User: What surface does this nanobody cover on its target, a polymerase nucleotidyl transferase domain-containing protein from Elstera?

Target: MSRADLILLLRHHAPELQQAGVRHLSLFGSVARNEATESSDIDLAAEFAPDIRLDLWQLSAVQRQLSAVVGQRVDLVPEPVTRPALQQAIERDRVFVF

Starting nanobody: QVQLVESGGGLVQAGGSLRLSCAASGRISDDYIMGWFRQAPGKERDIVAAIDLRFDLVYYADSVKGRFTISRDNAKNTVYLQMNSLKPEDTAVYYCNAVPRTGHLFGDPESWGQGTQVTVSS

Folding the sequences together gives this model.
């Protein structure tokens, strides 16, 4: 699946992701750089709504929902991140989905 | 392949505390979620707590929230479960496991430990 097709697919599902608490969603990593292989995980960064108290249960549920939508393994990073190197990597590669 | 060894179980009076340890062979990468489960006699194995090693996000079952704390020590390649205010209903064999971050939280765990017995007397 191309990066453009992936973005359109994720945008089609934006209402249900927003209902699950995802305020903003971005691609980063190899998919965002057009360097992904079919075995690559899809790296997504999500900003959750401010009234959401994110725990591991909710993060895992949204990650599973995203994996089901795209048909590949998703590595979901909740923003903001505390690690500066990871935040810089996300900003460098960032492709907004919604 | 990660191999896990639980320790720290024992007999304790109600209201007491125990600290369980889950030591992993080799370095535990940030690619794992580590979990504690327990199984009382005649019951199914239930989740107790879990931690995402990359983001330090945690989950606690309602029955233990406020009493148990999951934590990790990357230098010792170890995950802990601090159990305070123990009750007789906490009596069980406690297991740790490791699940890849991109996997299902309750899916097929990649590794289980052998378990450690916790007995809480009234």
């Amino acid at each position: 699946m191309s990066r453009a097709d992936l973005i359109l697919l994720l945008r089609h599902h934006a209402p249900e992701l927003q209902q699950a608490g995802v305020r903003h969603l971005s691609l980063f990593g190899s998919v965002a750089r057009n360097e992904a292989t079919e075995s690559s995980d899809i790296d997504l960064a999500a900003e959750f709504a401010p009234d959401i108290r994110l725990d591991l249960w909710q993060l895992s549920a949204v990650q599973r929902q995203l994996s089901a939508v795209v048909g590949q393994r998703v590595d979901l990073v909740p923003e903001p991140v505390t690690r500066p190197a990871l935040q810089q990597a996300i900003e460098r590669d960032r492709v907004f989905v919604f | 392949q990660v191999q896990l060894v639980e320790s720290g179980g024992g007999l304790v009076q109600a209201g007491g505390s125990l600290r369980l340890s889950c030591a992993a062979s080799g370095r535990i990468s940030d690619d794992y979620i580590m979990g504690w489960f327990r199984q009382a006699p005649g019951k199914e194995r239930d989740i107790v707590a879990a931690i995402d090693l990359r983001f330090d996000l945690v989950y606690y079952a309602d029955s233990v929230k406020g009493r148990f704390t999951i934590s990790r020590d990357n230098a010792k390649n170890t995950v802990y479960l601090q159990m305070n205010s123990l009750k007789p209903e906490d009596t069980a064999v406690y297991y740790c496991n490791a699940v890849p971050r991109t996997g299902h939280l309750f899916g097929d765990p990649e590794s289980w430990g052998q378990g450690t017995q916790v007995t809480v007397s009234s």

Advisor: It covers a target helix bearing Leu56, Trp57, Ser60, Gln63 and Arg64, an adjacent strand with Asp75, Leu76 and Val77, and the nearby Pro78 and Arg83. The nanobody's CDR2 and CDR3 loops make most of the contacts. All structures and outcomes here are model predictions, with no experiment behind them. Numbering runs sequentially along each chain rather than by an antibody scheme.

User: What happens if the nanobody takes Asp31 to Arg in CDR1 and Asp108 to Glu in CDR3?

Advisor: Computed binding drops sharply, and the candidate has no reliable placement on the target. Neither aspartate has a consistent target contact to lose, so the contacts do not explain the drop, and neither substitution can be singled out.

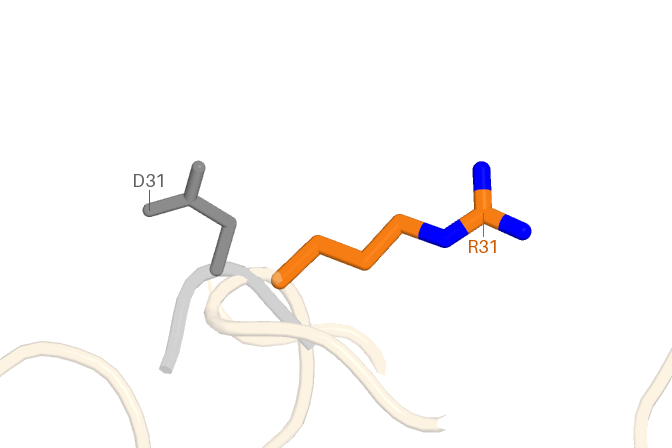
Asp31 to Arg is shown with the old side chain gray and the new one orange; target residues, blue in these close-ups, are too distant to appear. In every panel, a dashed line is a polar contact in that particular model; the discussion ignores those that don't recur across predictions.

User: How about Ile33 to Val in CDR1 with Arg101 to Leu in CDR3?

Advisor: The calculation strongly disfavors the pair and finds no dependable pose. In the baseline, Ile33 rests on target Leu56, while Arg101 forms a salt bridge with target Asp75 and hydrogen bonds involving target Gln63 and Leu76. Leucine has no charge or polar side-chain groups, which is a plausible cause, though the shorter valine may contribute.

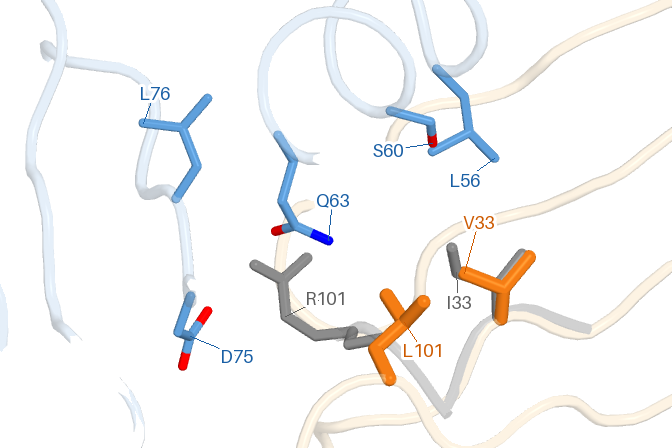
Ile33 to Val and Arg101 to Leu are laid onto the baseline pose near target Leu56, Gln63, Asp75 and Leu76.

User: And Asp52 to Glu with Val58 to Gln, both in CDR2?

Advisor: Predicted affinity decreases. Glu52 still lies against target Leu56, and Gln58 keeps the backbone hydrogen bond to that residue. However, the nanobody's Arg101 loses its bond to the backbone of target Leu76, so the longer side chains may disturb the fit indirectly.

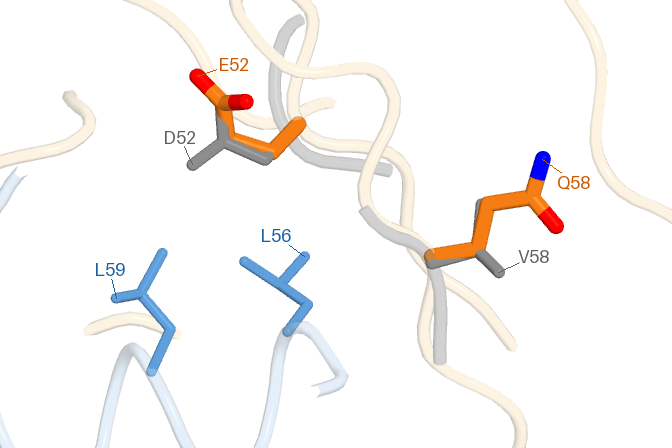
Asp52 to Glu and Val58 to Gln appear with target Leu56 and Leu59.

User: What does Phe55 to His do in CDR2?

Advisor: It brings a large fall in computed binding, with no trustworthy pose. Phe55 sits against target Val77 and Pro78, both nonpolar. Histidine keeps a ring but adds nitrogens that need hydrogen-bond partners, which this patch probably cannot supply.

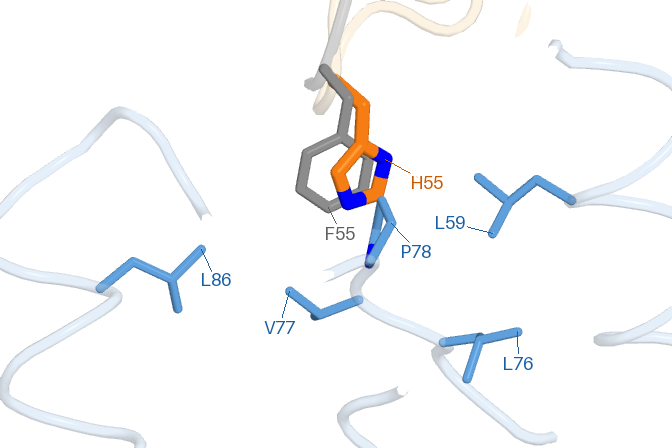
Phe55 to His is overlaid on the baseline pose beside target Val77, Pro78 and Leu86.

User: What about Leu57 to Met in CDR2 with Leu105 to Tyr in CDR3?

Advisor: Predicted affinity stays about level, so the baseline stands. The flexible Met57 keeps leucine's contacts with target Leu54, Leu56 and Leu59 and also reaches target Asp55 and Pro78. Position 105 trades target Ser60 for Arg64. Touching more residues does not necessarily improve a design.

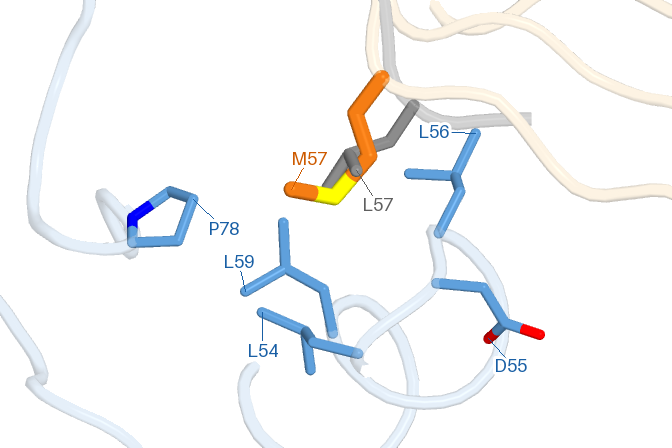
Leu57 to Met is shown among target Leu54, Asp55, Leu56, Leu59 and Pro78.

User: And Leu105 to Tyr alone?

Advisor: Again, computed binding is essentially unchanged. Tyrosine leans on target Arg64 in place of Ser60, the nanobody's Leu57 picks up target Asp55, and its Thr102 lets go of target Arg73. This looks like an even exchange, and it suggests that the methionine in the previous candidate is roughly neutral too.

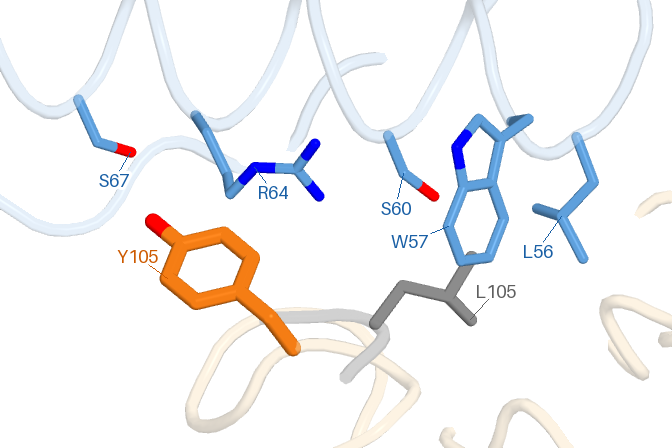
Leu105 to Tyr appears near target Trp57, Ser60 and Arg64.

User: How does His104 to Trp with Leu105 to Pro fare in CDR3?

Advisor: Predicted affinity increases greatly, and both substitutions enter the baseline. His104 touches and hydrogen-bonds to target Arg64, whereas Trp104 lies across target Leu56, Trp57 and Ser60. Position 105 shifts from target Ser60 to Trp57, and the nanobody's Phe106 now meets target Arg64. The broad tryptophan ring probably covers the helix's hydrophobic face well, and proline may stiffen the loop, but their shares cannot be separated.

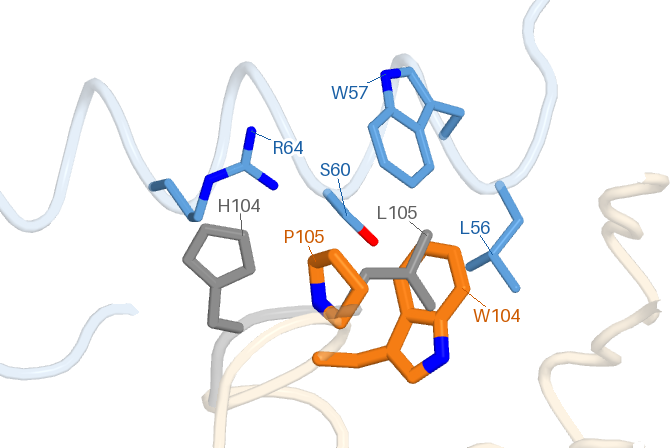
His104 to Trp and Leu105 to Pro are shown with target Leu56, Trp57, Ser60 and Arg64.

User: Does Val58 to Thr make a difference?

Advisor: The calculation has no real preference, so valine stays. Both residues make the same backbone-to-backbone hydrogen bond with target Leu56. That bond needs no particular side chain, and threonine closely matches valine's branched shape.

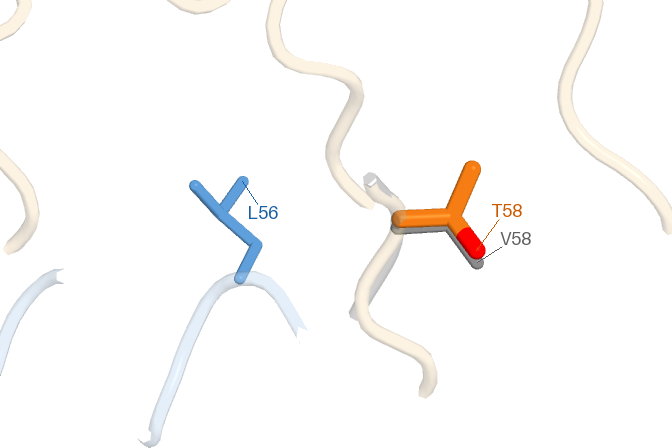
Val58 to Thr appears beside target Leu56.

User: What comes of Arg101 to His with Pro105 to Glu?

Advisor: Computed binding goes down. His101 hydrogen-bonds to target Asp75, but the salt bridge and the bond to target Gln63 are gone. Glu105 finds no steady partner where proline touches target Trp57, and the nanobody's Trp104 comes away from target Leu56 and Trp57. Both the polar and the hydrophobic contacts suffer, so either substitution could be responsible.

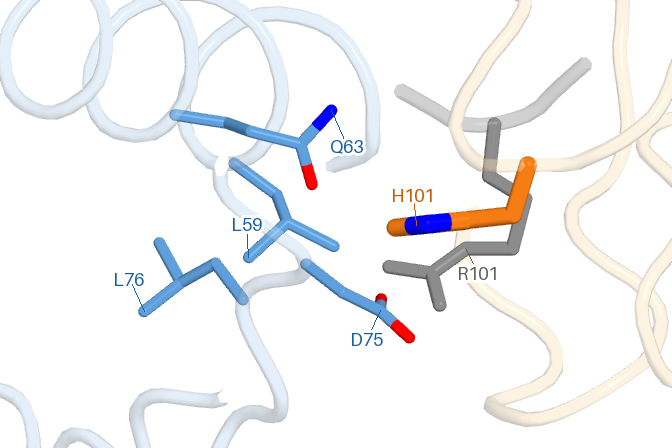
Arg101 to His is shown with target Gln63, Asp75 and Leu76.

User: And Asp52 to Thr with Arg101 to Ile?

Advisor: This candidate is heavily disfavored by the calculation, and its placement is uncertain. Asp52 normally rests against target Leu56, and Arg101 pairs with target Asp75. Isoleucine, like leucine, cannot make that salt bridge. The pattern points to a need for arginine, although each replacement comes with a second substitution.

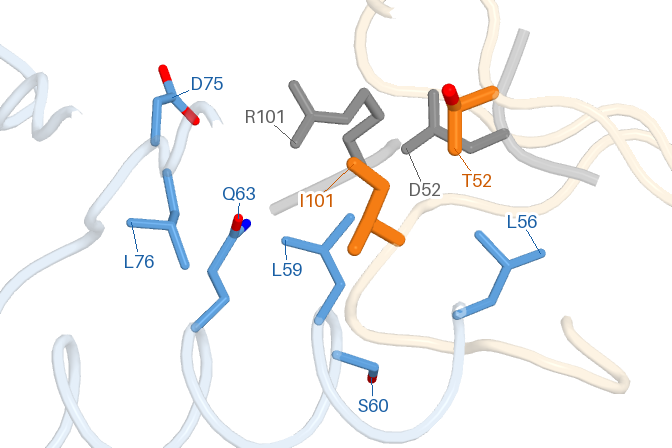
Asp52 to Thr and Arg101 to Ile are laid onto the baseline pose near target Leu56, Gln63 and Asp75.

User: What about Phe55 to Tyr with Val58 to Asp?

Advisor: Predicted affinity declines. Tyr55 keeps target Val77 and Pro78 but loses target Leu86, which phenylalanine reaches in this baseline. Asp58 preserves the backbone bond to target Leu56, while the nanobody's Thr102 slips off target Asp75. Both substitutions add polarity near hydrophobic surface, which may be the cost.

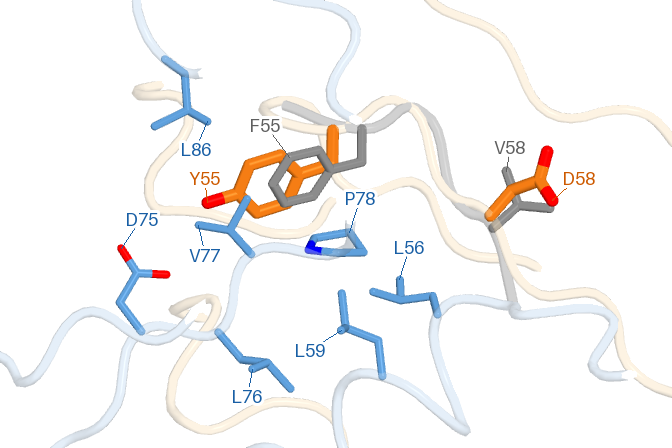
Phe55 to Tyr and Val58 to Asp appear with target Leu56, Val77, Pro78 and Leu86.

User: How does Thr102 to Val do in CDR3?

Advisor: Computed binding holds about steady, and threonine is kept. Valine rests on target Arg73 and Asp75 just as threonine does, so the hydroxyl seems dispensable when the shape is preserved.

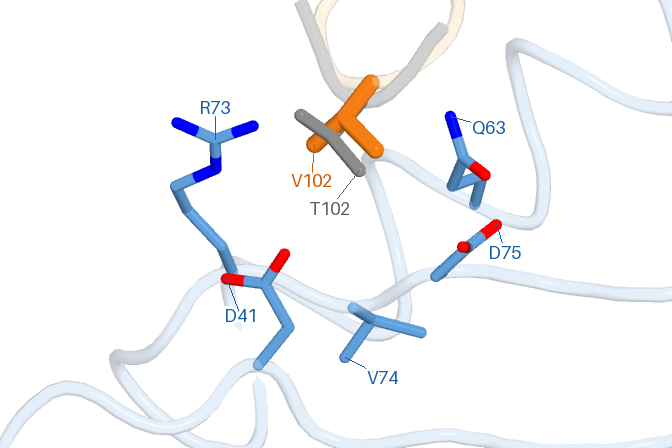
Thr102 to Val is shown near target Arg73, Val74 and Asp75.

User: What happens with Ala50 to Pro and Asp52 to Pro in CDR2?

Advisor: Predicted affinity falls steeply, and no convincing pose emerges. Ala50 only grazes target Leu56, while Asp52 sits against it. Proline restricts the backbone and removes its amide hydrogen, so two close together may distort the strand leading into this loop.

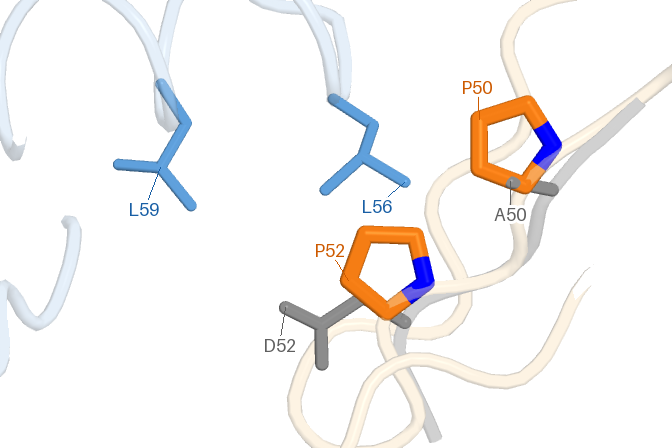
Ala50 to Pro and Asp52 to Pro are overlaid on the baseline pose beside target Leu56 and Leu59.

User: And Asp31 to Arg with Phe55 to Val?

Advisor: Computed binding goes up, and both are carried forward. Asp31 lies near the like-charged target Asp75, whereas Arg31 forms salt bridges with target Asp43 and Asp75. Val55 keeps target Val77 and Pro78 but gives up Leu86. The nanobody's Arg54 gains contact with target Val77 and Leu86 and a salt bridge to target Asp43, perhaps using room the ring vacates. Arg31 also belongs to the first candidate, so its effect may depend on the accompanying substitution or the baseline.

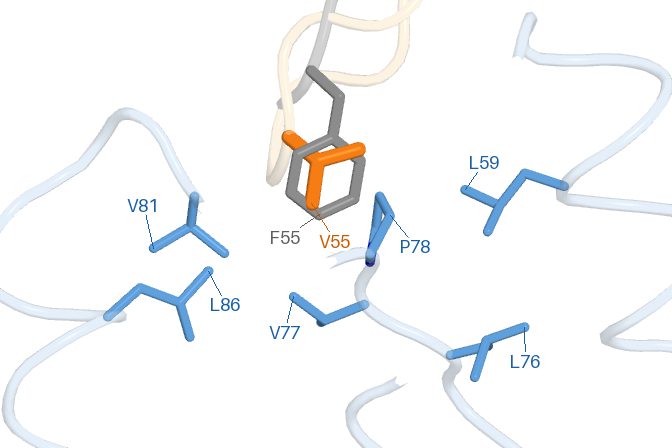
Phe55 to Val is shown with target Val77, Pro78 and Leu86.

User: What if Val55 to Phe is combined with Val58 to Thr?

Advisor: The calculation disfavors that. Phe55 still touches target Val77 and Pro78, and Thr58 keeps the backbone bond to target Leu56. But the nanobody's Arg31 and Arg54 both lose their salt bridges to target Asp43, and Arg54 leaves target Val77. Since Val58 to Thr is neutral in an earlier baseline, the bulky ring is the likelier cause.

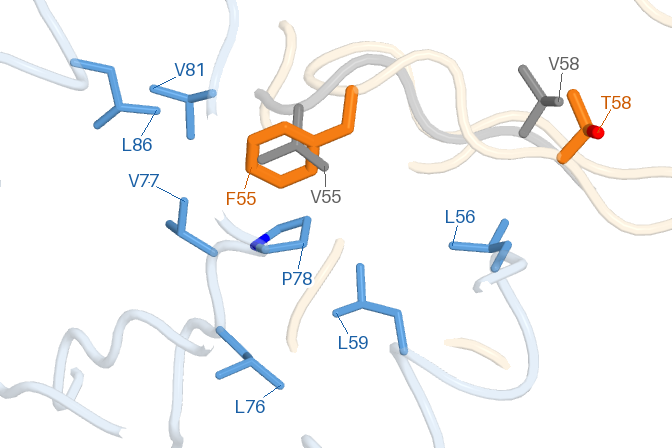
Val55 to Phe and Val58 to Thr appear with target Leu56, Val77, Pro78 and Leu86.

User: What does Val99 to Glu do in CDR3?

Advisor: Predicted affinity increases, making this the new baseline. Neither side chain has a lasting target contact. The nanobody's Arg101 now lies against target Asp75 as well as pairing with its charge, while Thr102 loses target Arg73. An effect on loop shape is possible, but the contacts do not settle the reason.

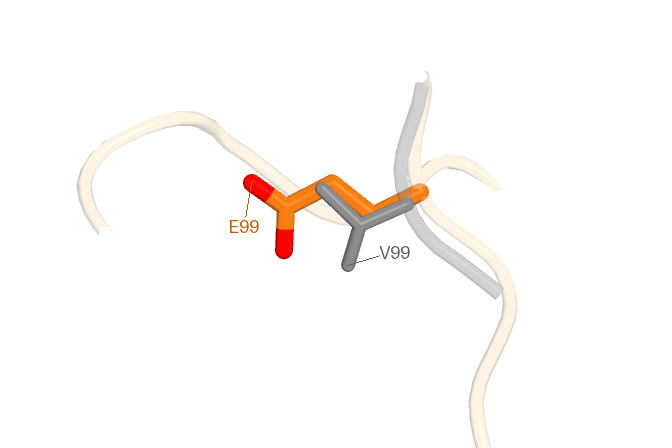
Val99 to Glu is shown with no target residue close enough to draw.

User: How about Thr102 to Lys with Trp104 to Tyr?

Advisor: Computed binding goes down by a wide margin. Lys102 leaves target Asp75 for Arg73 and a salt bridge with target Asp41, which the nanobody's Arg31 also reaches. Tyr104 keeps target Leu56 and Trp57 but loses Ser60, and the nanobody's Arg101 fits less closely against target Asp75. The new salt bridges apparently cannot make up for those losses, though either substitution may be at fault.

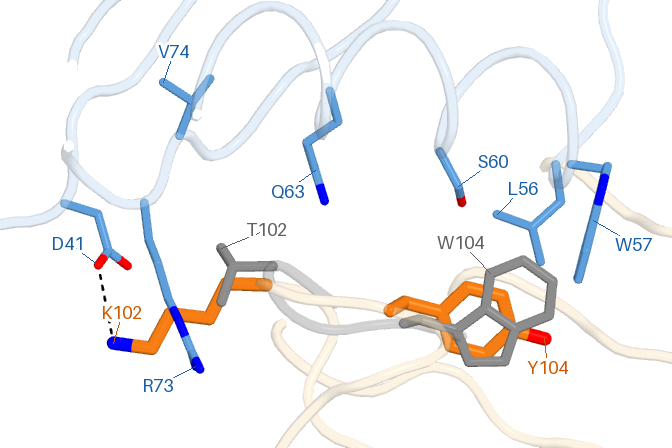
Thr102 to Lys and Trp104 to Tyr appear with target Asp41, Leu56, Trp57, Ser60 and Arg73.

User: Which design comes out best overall?

Advisor: It is the baseline carrying Asp31 to Arg, Phe55 to Val, Val99 to Glu, His104 to Trp and Leu105 to Pro. Its predicted affinity is far above the starting design's, and its interface is modelled with confidence.

Final nanobody: QVQLVESGGGLVQAGGSLRLSCAASGRISDRYIMGWFRQAPGKERDIVAAIDLRVDLVYYADSVKGRFTISRDNAKNTVYLQMNSLKPEDTAVYYCNAEPRTGWPFGDPESWGQGTQVTVSS

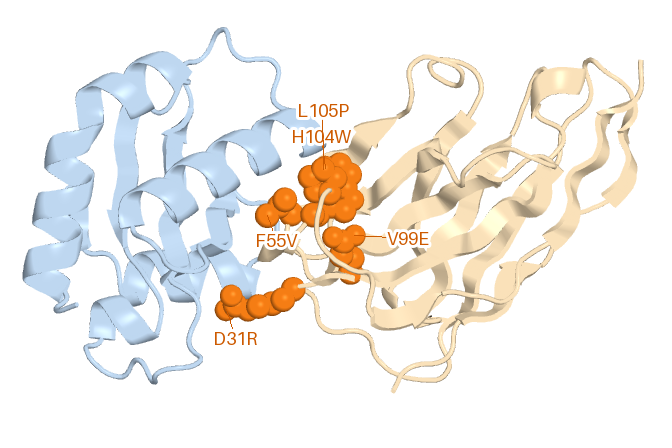
The whole final complex is shown with the target pale blue, the nanobody pale orange and the substituted side chains as orange spheres.

User: So what does this target want from a binder?

Advisor: The predictions favor hydrophobic cover over target Leu56 and Trp57, supplied by the nanobody's Trp104 and Pro105 alongside Ile33, Leu57 and Tyr59. They also favor positive charge facing target Asp43 and Asp75: Arg31 and Arg54 reach both, and Arg101 reaches Asp75. Against target Val77 and Pro78, a small nonpolar side chain at nanobody position 55 appears to leave room for those salt bridges.

Elsewhere in the nanobody, position 58 binds through its backbone, positions 58 and 102 each accept valine or threonine, and Glu99 is favored without a steady contact of its own.

The calculation argues against histidine at position 55. With less certainty, because these substitutions come in pairs, it also argues against replacing Arg101 or Asp52, placing prolines at 50 and 52, putting glutamine or aspartate at 58 or glutamate at 105, and combining lysine at 102 with a smaller ring at 104.